# A minibinder on the helices and loops of a SocA family protein

The binder covers a mixed surface on a SocA family protein from Ligaoa zhengdingensis: a patch of aromatic and aliphatic side chains, largely on helices, bordered by charged residues and loops. Nothing here has been assayed, and all structures and effects on binding are computed predictions.

Target sequence: MYSVFDVANWFLQKEEMTNKKLQKLCYYAQAWSYAFNNKKMFDGDFEAWVHGPVNRSLWNALRNYGYDKVESNHFSKSAHNIEDDSILELLEDVWATYGEFSGGQLEALTHREKPWCKARIGLDEYEPSQTLIAPDDMRSYYRSLLVEN

Starting binder, 67 residues: RRFQILAAVYPQLSAEEQKELYLENGGNASLDQIAAIAYVAERRKDEDERRVALEFLELALEDYRRR

Predicted starting complex, target first:
């Protein structure tokens, strides 16, 4: 099973980017894996933070960058190469769709989407939370967005 | 698969937001993106949104053919 760091490293080879943008790309990779394949792409859950979904382990690994772009080689010694063709294809599709958005634009998208919103029910707008975004909510919501034949 | 994801995301944006994103990224759309723009444009229920989306589609198609 791949880790969130393996997936984050894959995106970082596309371009250097902020921690915020990287978190959201990894979130969408996992979300669409649930939607299309009924299973996670990598080990890791996302919490419903004020600024959108965050994997805590990935955040901790990158927190010293602050708002600066993460260096493309940050995980180069620790991450495994992703070699599964089906996973690589999905990652390319996620990148092709979401890669043009800024981290802030991706945050805004997640704020419009049920999985994050549901995990925030009962919280004030700026109230910190570690509530997990339910994998079943991710699967159901993103599958529901697919166009009909 | 890429078309399906694009067609899922674009309705979450207004036609104006889509146009702004396109322009911010240098006015360069792939065929999959153009197909998704067209698919979503035809399905916008608001007449003003649909008009803006179709005008944007024409812009994106013209730019693509010039390359």
């Amino acid at each position: 099973m791949y880790s969130v760091f393996d997936v984050a490293n894959w995106f970082l080879q596309k371009e250097e980017m902020t921690n915020k943008k990287l978190q959201k790309l990894c979130y969408y990779a996992q979300a669409w894996s649930y939607a299309f394949n009924n299973k996670k792409m990598f080990d890791g859950d996302f919490e419903a933070w004020v600024h959108g979904p965050v994997n805590r382990s990935l955040w901790n690994a990158l927190r010293n960058y602050g708002y600066d772009k993460v260096e493309s080689n940050h995980f180069s010694k620790s991450a495994h190469n992703i070699e599964d063709d089906s996973i690589l294809e999905l990652l390319e599709d996620v990148w092709a769709t979401y890669g043009e958005f800024s981290g802030g634009q991706l945050e805004a998208l997640t704020h419009r989407e049920k999985p994050w919103c549901k995990a925030r029910i009962g919280l004030d707008e700026y109230e910190p939370s570690q509530t997990l975004i339910a994998p079943d909510d991710m699967r159901s919501y993103y599958r529901s967005l697919l166009v009909e034949n | 698969r890429r078309f399906q994801i694009l067609a899922a995301v674009y309705p979450q944006l207004s036609a104006e937001e889509q146009k702004e994103l396109y322009l911010e990224n240098g006015g360069n759309a792939s065929l999959d993106q153009i197909a998704a723009i067209a698919y979503v444009a035809e399905r916008r229920k608001d007449e003003d949104e649909r008009r803006v989306a179709l005008e944007f589609l024409e812009l994106a198609l013209e730019d693509y053919r010039r390359r």

Each round makes one or more swaps in the template, the best binder so far.

## The first two helices

Round 1 makes Q12→L/E24→Q. Binder Q12 lies against target L109 and E113 and hydrogen-bonds to the latter, while binder E24 grazes target Q105. Predicted affinity rises, and both swaps are kept. L12 retains the packing without that bond, and Q24 hydrogen-bonds to target Q105 and the E100 backbone. An amide can donate hydrogen bonds where a carboxylate cannot, which may help, though neither swap is tested alone.

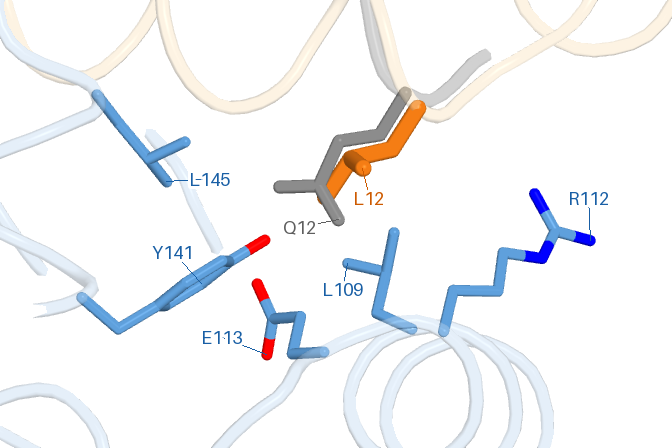
Q12→L, with the old side chain gray, the new one orange, and target residues including L109, R112 and E113 blue. The close-ups each come from a single predicted structure, whose polar contacts are dashed; only those that persist from model to model count as bonds in the text.

Round 2 tries V9→A, at a valine resting on target T97, Y98, F101 and L109. With alanine, the binder is predicted to hold less tightly, so the template stands. A9 reaches only Y98, suggesting that the lost nonpolar contact matters in this template.

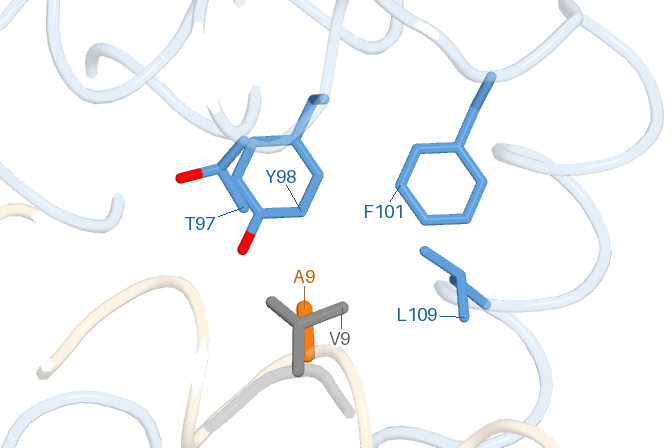
V9→A beside target T97, Y98, F101 and L109.

In round 3, E17→Y replaces a glutamate that forms a salt bridge with target R112. Computed affinity is reduced, and the swap is dropped. The binder adopts a different pose, with Y17 touching target L145 and hydrogen-bonding to Y98 and E113. The charge pair may help set the original orientation.

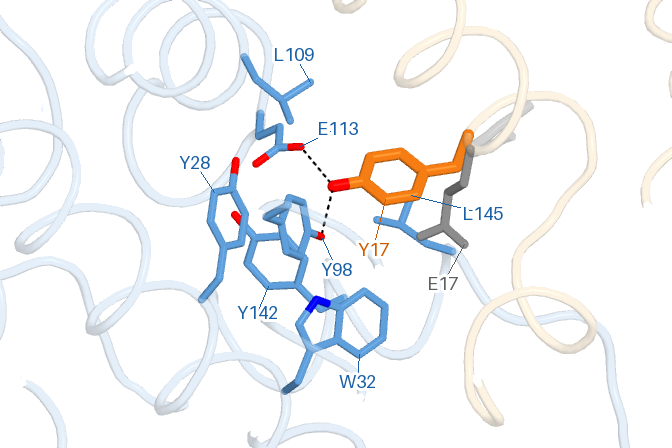
E17→Y, with the old binder laid onto the new pose, near target Y98, E113 and L145.

## The amino terminus and first helix

Round 4 combines I5→M/L6→F/P11→R. Binder I5 sits among target W32, F36, T97 and Y98, binder L6 meets T97, and P11 has no steady partner. Predicted affinity goes up, and all three enter the template. M5 extends to target D93 and V94, F6 adds A96, and R11 leans on L145. Larger side chains may cover the patch better, and removing proline may steady the helix, but their shares cannot be separated.

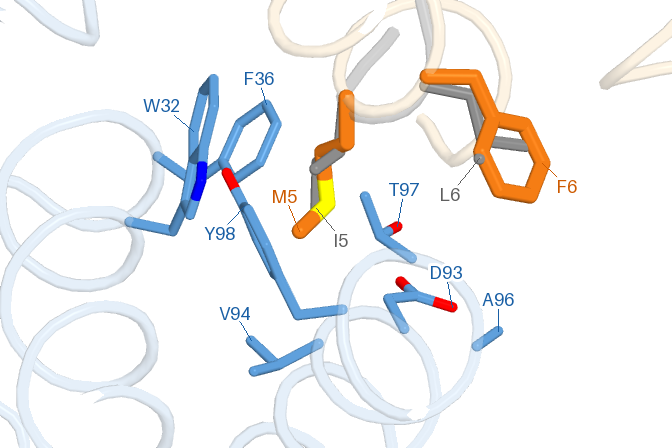
I5→M/L6→F among target W32, F36, D93, V94, A96 and T97.

Round 5 makes R1→F/V9→A. Binder R1 touches target F36 and L90 and pairs with D93, while binder V9 contacts target Y98, F101 and L109. The modelled binder holds more tightly, and both swaps carry forward. F1 keeps the F36 contact and hydrogen-bonds to D93 through its backbone. A9 only brushes its neighbours, while binder L13 regains contact with target F101. Since alanine alone was unfavorable earlier, either F1 outweighs its cost or the altered helix may accommodate it better.

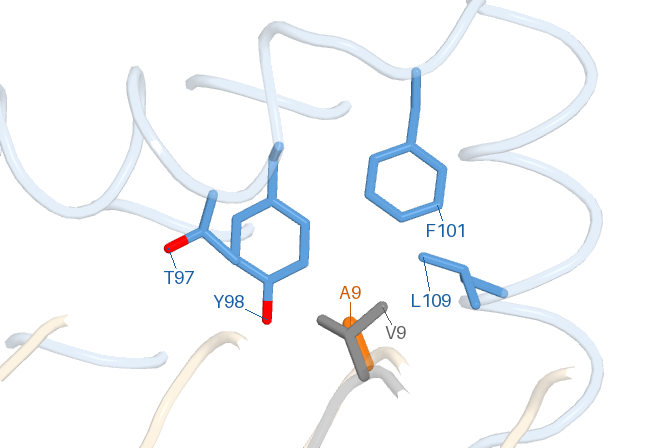
V9→A facing target T97, Y98, F101 and L109.

## The polar rim and the target's tail

Round 6 tests R2→K/L12→E/Y39→V. Binder R2 forms a salt bridge with target D93, L12 lies along target L109, R112 and E113, and Y39 rests on target V147. Expected affinity is essentially unchanged, and the template stays. K2 loses the bridge and V39 leaves the interface, while E12 hydrogen-bonds to target Y141. Gains and losses may cancel, or each may be small.

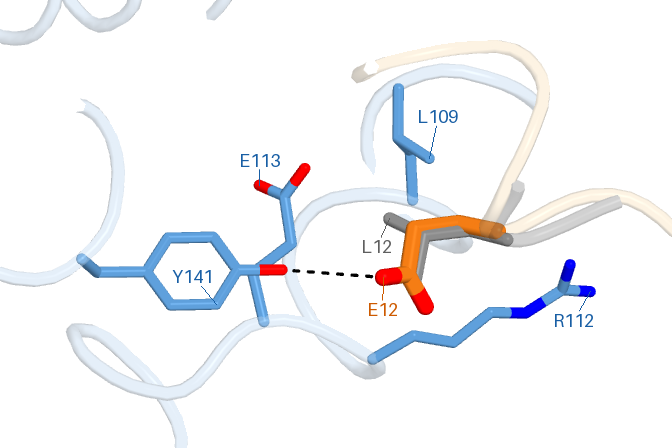
L12→E near target L109, R112, E113 and Y141.

Round 7, R2→K/Y39→L, revisits the binder's contacts with target D93 and V147. Predicted affinity stays about level, and neither swap is kept. The D93 bridge disappears again and L39 merely skims target N149, but binder R11 and R43 gain polar contacts with target E148, possibly compensating.

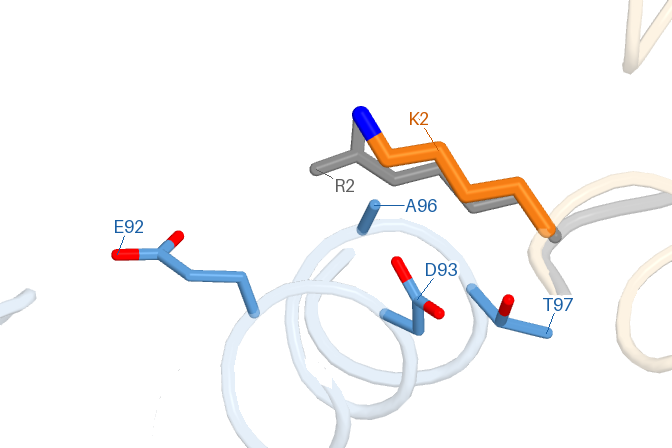
R2→K beside target E92, D93, A96 and T97.

Round 8 makes F1→Q, where the phenylalanine touches target F36 and its backbone bonds to D93. With glutamine, the binder is predicted to bind more tightly and becomes the template. Q1 still meets F36 and now hydrogen-bonds to D93 through its side chain. An amide plausibly suits this border between aromatic and acidic surface.

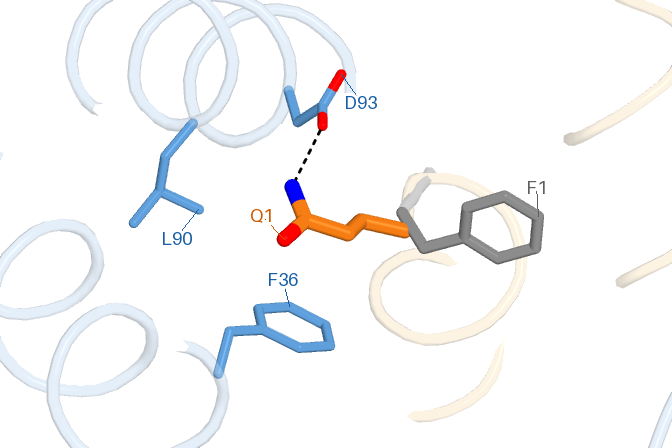
F1→Q near target F36, L90 and D93.

## Around the target's E100 loop

Round 9 pairs Q24→N/Q33→H. Binder Q24 hydrogen-bonds to target Q105 and the E100 backbone, whereas binder Q33 hardly reaches target A96 and E100. Predicted affinity falls sharply, and the pair is discarded. N24 has no steady contact, and H33 remains marginal. Asparagine, one methylene shorter, probably cannot span the gap, although histidine may share the blame.

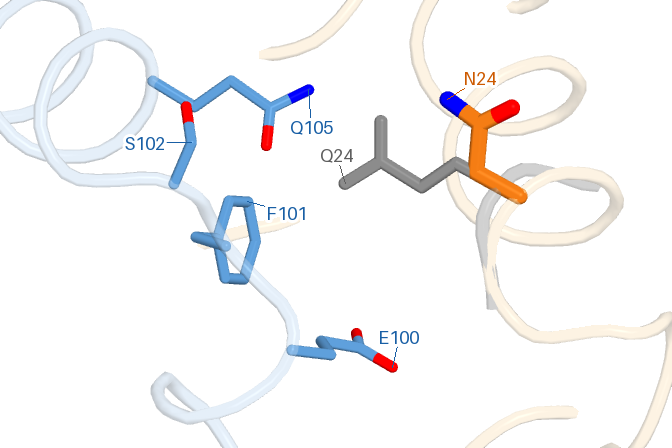
Q24→N opposite target E100, F101, S102 and Q105.

Round 10 tries N25→Q/Y39→M. Binder N25 lies against target E100 and bonds to its backbone, and Y39 covers target V147. The modelled binder holds less tightly, leaving the template in place. Q25 keeps the packing but loses the bond, and M39 scarcely meets V147. Either loss could account for the decline.

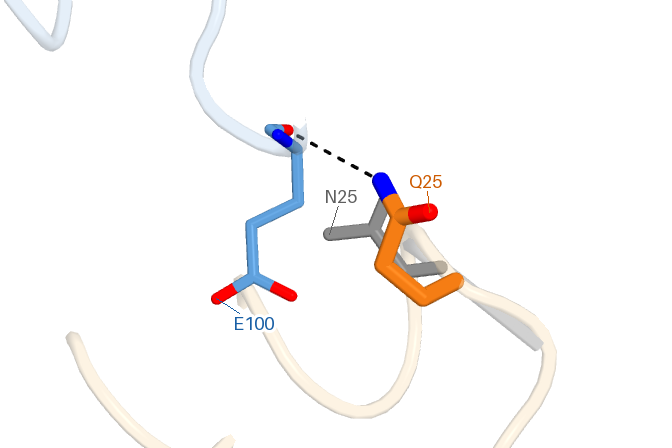
N25→Q next to target E100.

Round 11 makes M5→V/E17→Y. Binder M5 spans target W32, F36, D93, V94, T97 and Y98, and E17 pairs with target R112. Computed affinity is reduced, so both swaps are dropped. V5 falls short of D93 and V94. Y17 trades the salt bridge for a hydrogen bond to target Q105, while binder Q24 loses its bonds to the target. Thinner packing and a disturbed polar network may both contribute.

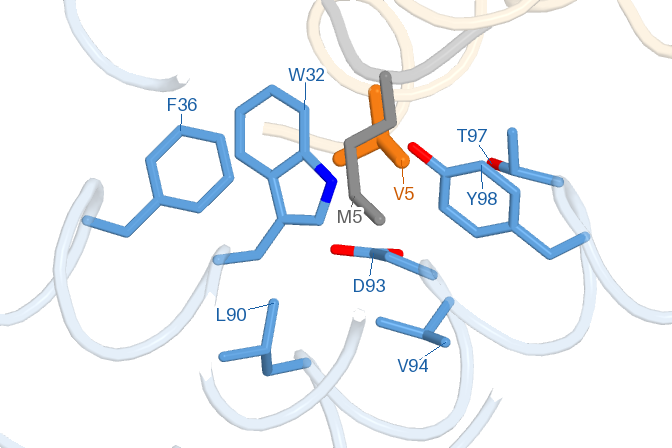
M5→V among target W32, F36, D93, V94, T97 and Y98.

## Edges of the first two helices

Round 12 tests F3→Y/L12→Q. Binder F3 touches target V147 and N149, and L12 contacts target L109, R112 and E113. Predicted affinity is roughly flat, and the template is retained. Y3 only grazes N149, while Q12 keeps the backbone bond to R112 and adds a hydrogen bond to target Y141. As in round 6, position 12 seems to tolerate a polar side chain.

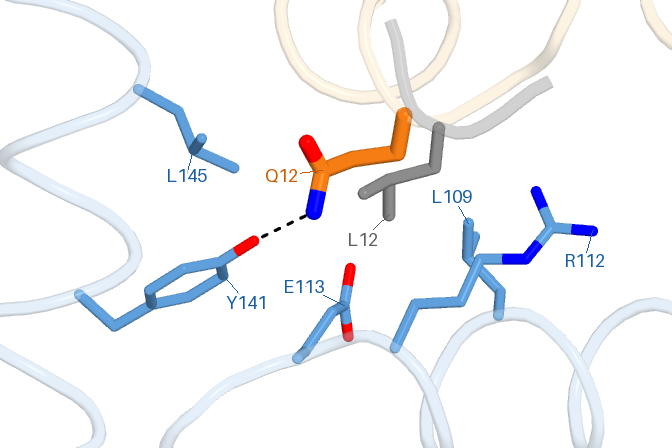
L12→Q near target L109, R112, E113 and Y141.

In round 13, E16→D shortens a residue with no steady target contact. The binder is expected to hold about as tightly, and E16 stays. D16 also finds no partner and keeps the same charge, which probably explains the indifference.

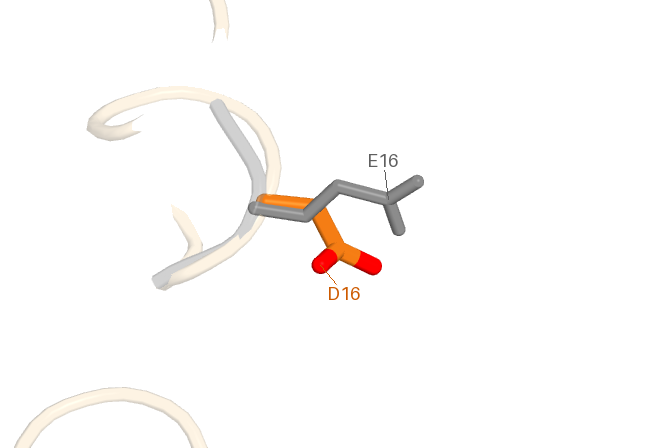
E16→D, with no target residue close enough to draw.

## The patch around target F101

Round 14 makes L13→W/L21→W. Both leucines touch target F101, and L21 also meets E100. Predicted affinity is greatly reduced, and the leucines stay. W13 adds target T97 and L109, and W21 bonds to the T97 backbone, but binder M5 loses T97 and binder Q4 loses target L146 and V147. Together, the bulky rings may push the first helix out of its seat.

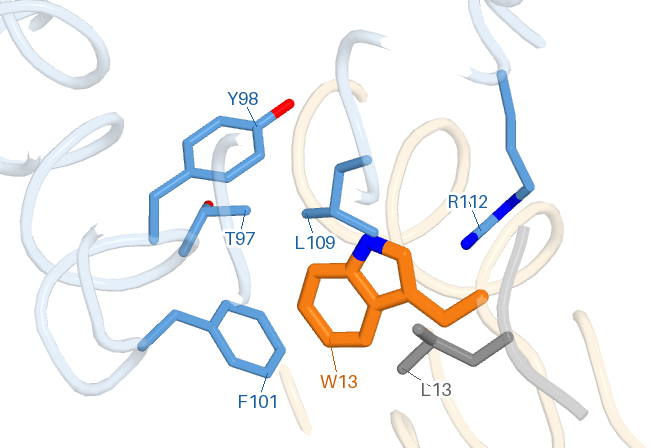
L13→W beside target T97, F101 and L109.

Round 15 tries Q1→N/A9→Y. Binder Q1 engages target F36 and D93, while A9 lightly brushes target T97, Y98, F101 and L109. Modelled affinity goes down, and neither swap is adopted. Y9 settles against those neighbours, but N1 loses the D93 bond, and binder F6, L13 and Q24 give up contacts. Short reach at position 1, crowding at position 9, or both may be responsible.

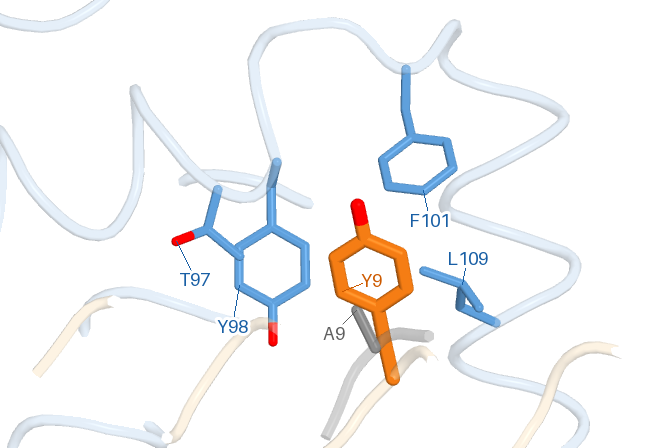
A9→Y facing target T97, Y98, F101 and L109.

## The fourth helix

Round 16 makes L61→R, at a leucine without a steady partner on the target. With arginine, the binder is predicted to bind about as tightly, and the template stands. R61 likewise makes no lasting contact, so its charge is probably too remote to matter.

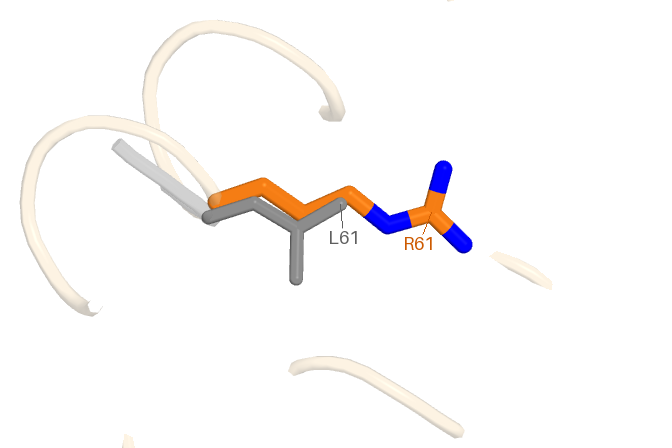
L61→R, with no target residue near enough to show.

## The whole interface

The best design comes from round 8. It carries R1→Q/I5→M/L6→F/V9→A/P11→R/Q12→L/E24→Q and is predicted to bind far better than the starting binder, with a confidently modelled interface.

Final sequence: QRFQMFAAAYRLLSAEEQKELYLQNGGNASLDQIAAIAYVAERRKDEDERRVALEFLELALEDYRRR

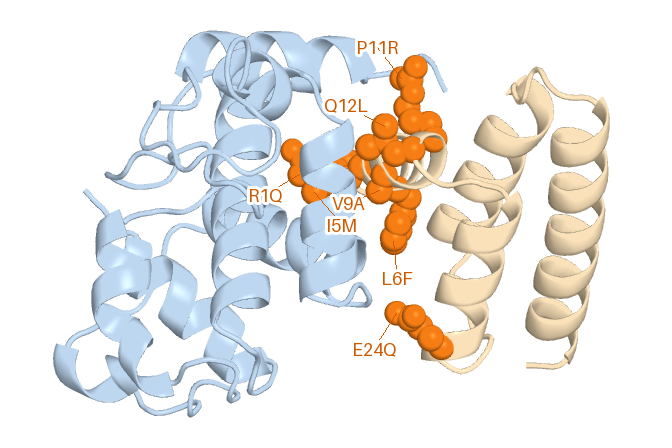
The final complex, with the target pale blue, the binder pale orange, and side chains that differ from the start as orange spheres.

The predictions favor a nonpolar face on the binder's first helix, with a long, flexible M5 against target W32, F36 and Y98, and an aromatic F6 over A96 and T97. Beside it they favor a small residue at position 9 and leucines at 13 and 21 against target F101.

Around that core, they favor polar groups with suitable reach: Q1 for target D93, acidic E17 for R112, Q24 for Q105 and the E100 backbone, and N25 for that same backbone. Binder positions 2, 3, 12, 16 and 61 tolerate the alternatives tried. Much of the evidence comes from combined swaps, but it argues against tyrosine at 17, shorter side chains at 1, 5 or 24, a longer amide at 25, and bulky rings at 9, 13 and 21.